# Tuning an antibody Fv against GrlR

The target is GrlR, a negative regulator of the type III secretion system, from Variovorax.

Target sequence: MKNGIYESTFTTNVGNLGKGTILINRNLFVGADALHFYRGEIDRSDGELNVLMEVTRHNFAADSPLGRDPIFTLNWSGTSLGNETFKLSCEPAGSGVRIYASGTLLKAFE

Starting Fv, with each chain numbered sequentially: VH: QITLKESGPTLVKPTQTLTLTCTVSGFSLTSNAVNWIRQPPGKALEWLGVIYQNGRKFYNAAFMSRLTITKDNSKNQVVLTMNNMDPVDTATYYCARLGSTSFPYVIDYWGQGTLVTVSS VL: DIQMTQSPSSLSASVGDRVTITCKASQDIISVLAWYQQKPGKAPKLLIYDADKRFTGVPDRFSGSGYGTDFTFTISSLQPEDIATYFCQQDLKYPFTFGQGTKLEIK

Every structure here is predicted, and every outcome is computed from those structures rather than measured.

## The loops facing GrlR's strands

What happens when light Leu92, in CDR-L3, becomes its isomer through L92I?

Result: predicted affinity increases greatly, and this design becomes the current lead. Leucine lies against target Thr11 and Tyr100, whereas isoleucine keeps only Tyr100. Elsewhere, heavy Tyr105 gains a hydrogen bond to target Glu91, and light Ile30 meets target Ser102. Branching closer to the backbone may help the surrounding loops settle.

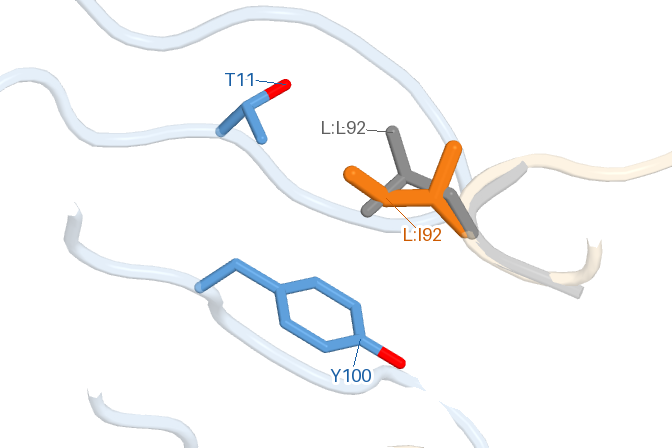
Light L92I beside target Thr11 and Tyr100, with the old side chain gray, the new one orange and target residues blue. These views use one predicted model apiece and draw its polar contacts as dashes; some don't hold up in repeat predictions, and the text doesn't count them.

How does the current lead respond to light S31R in CDR-L1?

Result: the modelled interface deteriorates sharply. Serine hydrogen-bonds to target Lys87, but the arginine variant cannot be placed reliably, leaving its contacts unknown. A long, positive side chain plausibly fits poorly beside a lysine.

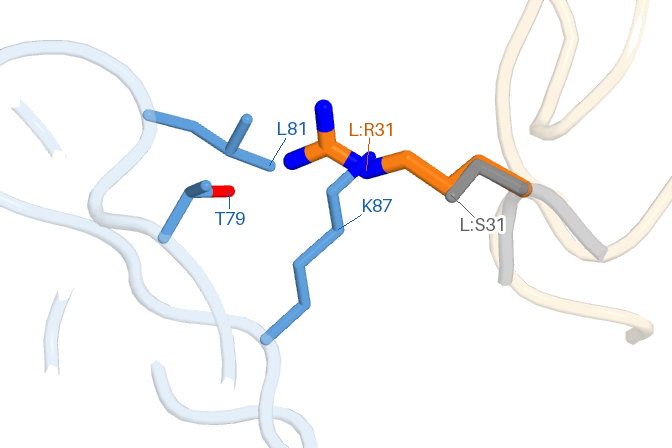
Light S31R, laid onto the earlier pose, with target Thr79, Leu81 and Lys87.

What does heavy Y105R do in CDR-H3?

Result: predicted affinity decreases steeply. Tyrosine hydrogen-bonds to target Glu91 and rests against both Glu91 and Arg98. No dependable complex emerges with arginine. Although it could in principle pair with the glutamate, it removes the ring and may be repelled by target Arg98.

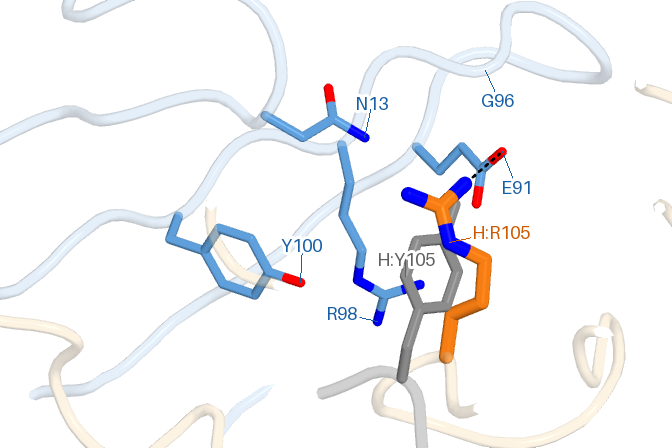
Heavy Y105R with target Glu91, Gly96 and Arg98.

What if an aromatic ring enters CDR-L1, as in light S31Y?

Result: the modelled interface becomes much worse. Tyrosine retains a hydroxyl, but probably carries it too far out to reproduce serine's bond to target Lys87. The variant's position on GrlR is too uncertain to confirm this.

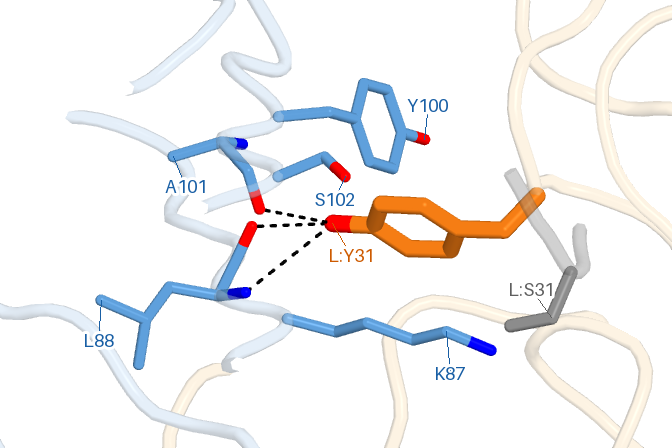
Light S31Y with target Lys87, Tyr100 and Ser102.

How does a longer polar side chain, heavy S102Q, fare in CDR-H3?

Result: there is a large decrease in predicted affinity. The serine only grazes target Glu48, Ser77, Gly78, Ser89 and Arg98, yet glutamine leaves the Fv without a convincing placement. A residue with such faint contacts may still have little room to grow.

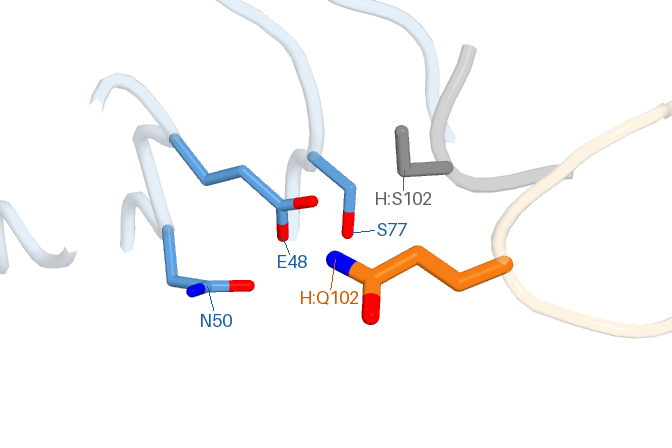
Heavy S102Q, superimposed on the earlier pose, with target Glu48, Asn50 and Ser77.

## CDR-L3 and the surface around target Asn13

What follows when light I92W introduces the largest side chain?

Result: the modelled interface deteriorates severely. Isoleucine sits against target Tyr100, while tryptophan yields no trustworthy arrangement. Aromatic rings can stack, but the indole may be too bulky for this spot.

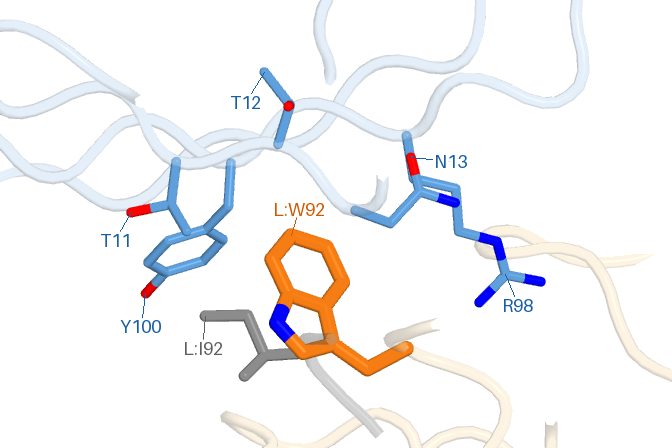
Light I92W with target Thr11, Asn13 and Tyr100.

Further along the loop, what is the effect of light Y94R?

Result: predicted affinity falls far below that of the current lead. Tyrosine nestles against target Asn13 and Val14, hydrogen-bonds to Asn13 and the Gly96 backbone, and also pairs backbone to backbone with Asn13. With arginine, the docking is unresolved. A flexible, charged chain seems a poor stand-in for a ring spanning two target loops.

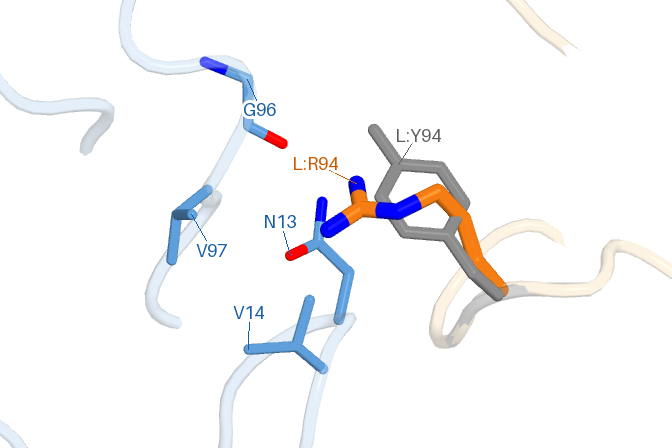
Light Y94R, laid onto the earlier pose, with target Asn13, Val14, Gly96 and Val97.

And if that position keeps a ring, with light Y94H?

Result: predicted affinity decreases, though less drastically. Histidine preserves the backbone pairing and packing with target Asn13, but loses Val14 and Gly96. Heavy Tyr52 and Asn54 gain hydrogen bonds, while heavy Phe58 and Phe103 shed some packing. Both substitutions suggest that tyrosine's ring and far-reaching hydroxyl matter together.

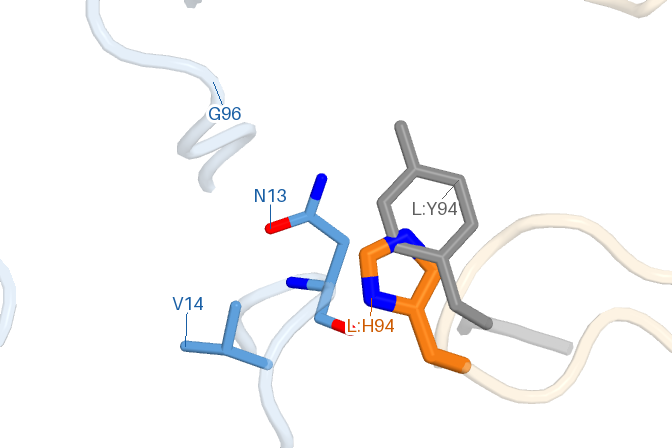
Light Y94H with target Asn13, Val14 and Gly96.

## The heavy-chain loops

What comes of removing a CDR-H3 side chain with heavy S100G?

Result: the modelled interface worsens greatly. This serine has no persistent target contact in the current lead, and the glycine variant has no reliable placement, so contacts do not explain the loss. Glycine may make the loop too flexible.

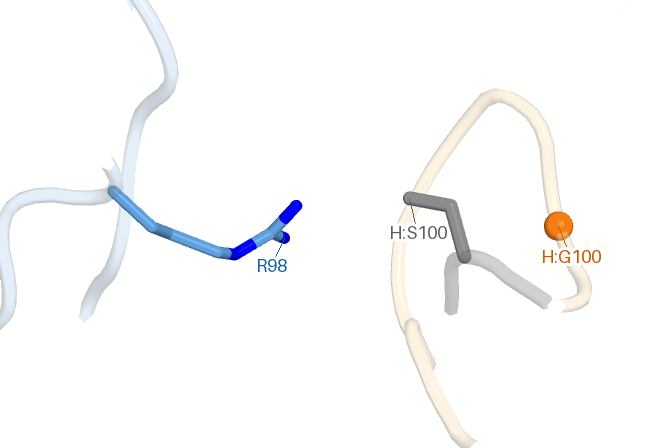
Heavy S100G, overlaid on the earlier pose, with target Arg98.

How does a small amide compare with tyrosine in heavy Y105N?

Result: predicted affinity drops sharply, and the bound arrangement becomes uncertain. Asparagine can form hydrogen bonds, but probably cannot cover target Glu91 and Arg98 as tyrosine does. Together with the arginine step here, this points to a need for the ring.

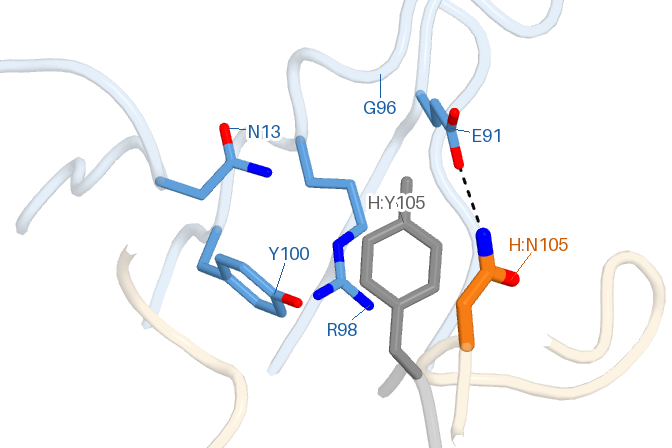
Heavy Y105N with target Glu91, Gly96 and Arg98.

What difference does an added methyl group make in heavy S102T?

Result: the modelled interface deteriorates badly. Serine skims the surface near target Glu48 and Ser77, and threonine gives no credible complex despite keeping the hydroxyl. As with glutamine, the extra bulk may crowd the site or reshape the loop.

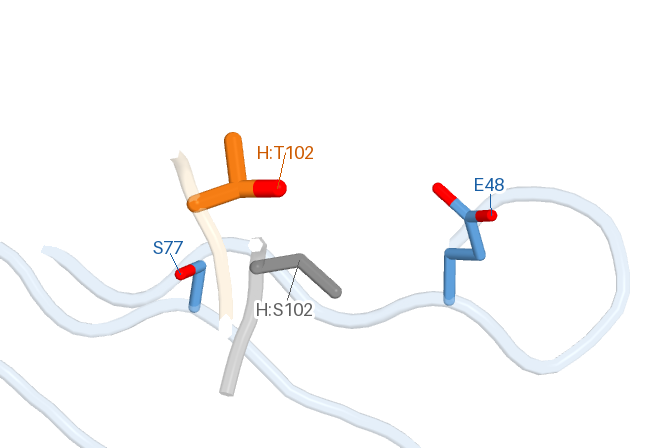
Heavy S102T with target Glu48 and Ser77.

In CDR-H2, what happens when heavy R56L trades charge for hydrocarbon?

Result: a steep decrease in predicted affinity follows. Arginine hydrogen-bonds to the backbone of target Ser95, which a leucine side chain cannot do. That loss may contribute, although the variant's placement is too doubtful to tell.

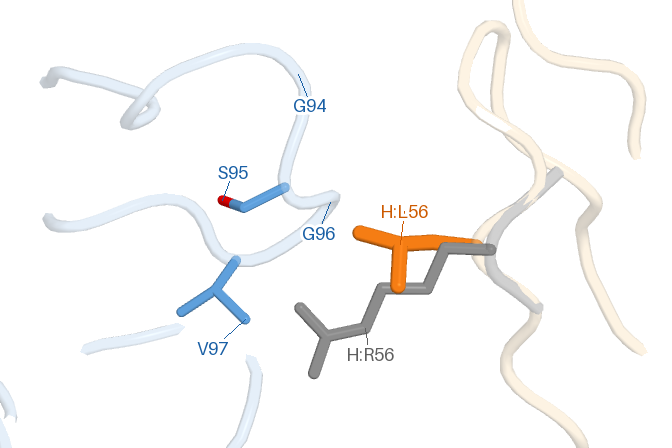
Heavy R56L, laid onto the earlier pose, with target Gly94, Ser95, Gly96 and Val97.

## CDR-L3 and its neighbouring loops

How does a phenyl ring fare in light I92F?

Result: the modelled interface is far poorer. Phenylalanine keeps the contact with target Tyr100 and adds Thr11, and light Ser31 and Asp91 also gain contacts. However, light Ile30 leaves target Ser102, and light Lys93 loses its hydrogen bond to target Thr11. Isoleucine may let its neighbours sit better than leucine or either aromatic does.

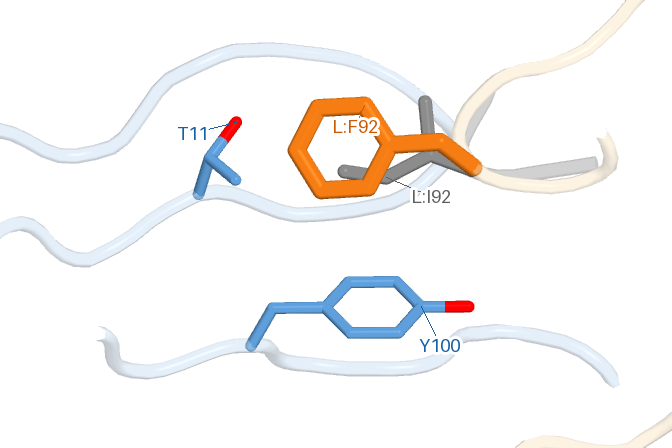
Light I92F with target Thr11 and Tyr100.

What does exchanging one positive residue for another, light K93R, bring?

Result: predicted affinity increases, and the substitution joins light L92I in the current lead. Arginine retains lysine's hydrogen bonds to target Thr11, Asn16 and the Thr12 backbone, while extending its packing from Asn13 to Val14 and Gly15. The backbone of heavy Ser102 also gains a bond to target Ser89. The broad, flat guanidinium group probably covers this stretch more fully.

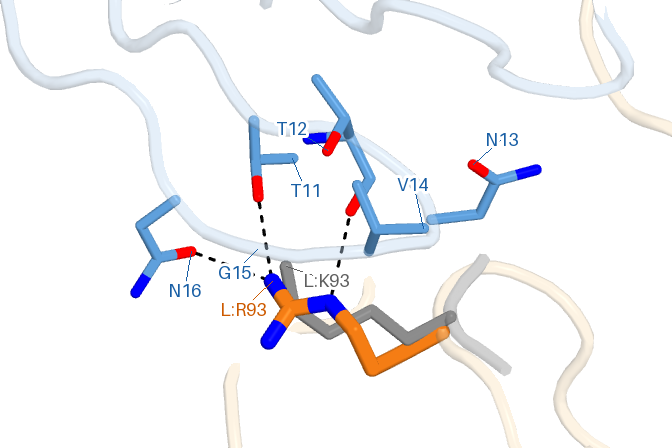
Light K93R with target Thr11 through Asn16.

What happens when heavy G99Y places a large side chain in CDR-H3?

Result: the modelled interface improves, and the substitution is carried forward. Neither residue touches GrlR consistently. Elsewhere, heavy Tyr52 meets target Ser95, the heavy Pro104 backbone bonds to target Arg98, and heavy Tyr105 bonds to the target Gly96 backbone, while heavy Phe58 loses target Val14. The benefit appears indirect, perhaps through a better-braced loop.

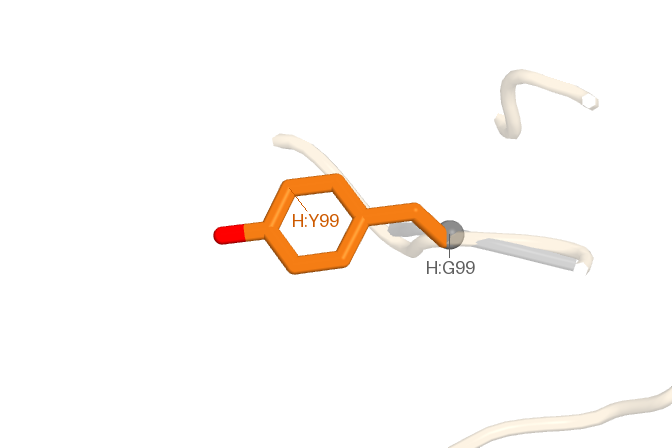
Heavy G99Y, with no target residue near enough to be drawn.

How does a negative charge beside target Lys87, from light S31D, play out?

Result: predicted affinity decreases greatly, so serine stays. Aspartate replaces the hydrogen bond to target Lys87 with a salt bridge and packing. Heavy-chain contacts shift both ways, with losses including the bond from heavy Ser100 to target Arg98. Light Asp50 already pairs with this lysine, so another acid may add little. All the substitutions here suggest a preference for a small, neutral residue.

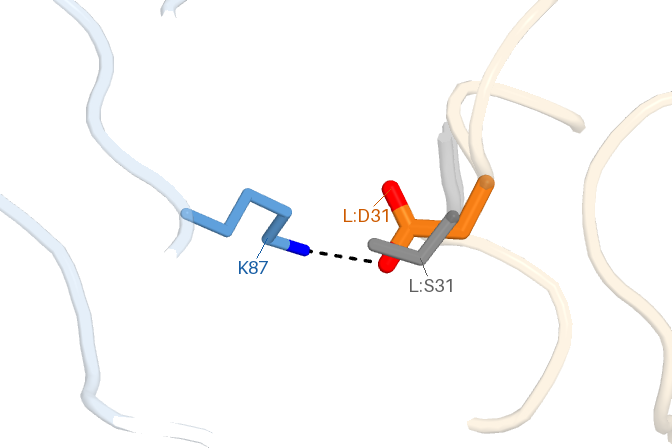
Light S31D with target Lys87.

## The interface as a whole

The best design combines light L92I, light K93R and heavy G99Y. Its interface is modelled with confidence, and its predicted affinity is far above that of the starting Fv.

Final sequence: VH: QITLKESGPTLVKPTQTLTLTCTVSGFSLTSNAVNWIRQPPGKALEWLGVIYQNGRKFYNAAFMSRLTITKDNSKNQVVLTMNNMDPVDTATYYCARLYSTSFPYVIDYWGQGTLVTVSS VL: DIQMTQSPSSLSASVGDRVTITCKASQDIISVLAWYQQKPGKAPKLLIYDADKRFTGVPDRFSGSGYGTDFTFTISSLQPEDIATYFCQQDIRYPFTFGQGTKLEIK

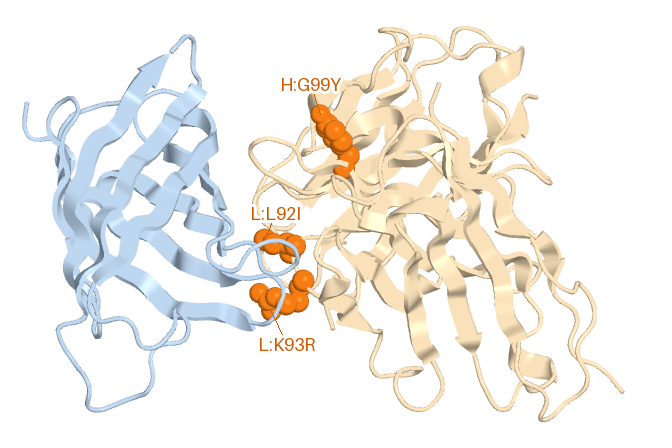
The final complex, with GrlR pale blue, the Fv pale orange and side chains that differ from the start as orange spheres.

In the light chain, the predictions favor compact, branched Ile92 against target Tyr100, Arg93 along target Thr11 to Asn16, and Tyr94 bridging target Asn13 and Gly96. Target Lys87 is best met by small, neutral light Ser31, alongside the salt bridge from light Asp50.

In the heavy chain, they favor aromatic Tyr105 against target Glu91 and Arg98, serines at 100 and 102, and Tyr99 as likely indirect support. Arginine is preferred to leucine at 56, although it has no steady contact in the final model. Heavy Phe103 covers target Lys87 to Ser89, and heavy Tyr52 and Phe58 lie against the loop around target Gly96, but no step tests those aromatics.

The predictions argue against replacing light Tyr94 or heavy Tyr105, enlarging light Ser31 or heavy Ser102, putting aromatics at light 92, or introducing glycine at heavy 100. On this surface, they appear to reward a close fit more than an added complementary charge.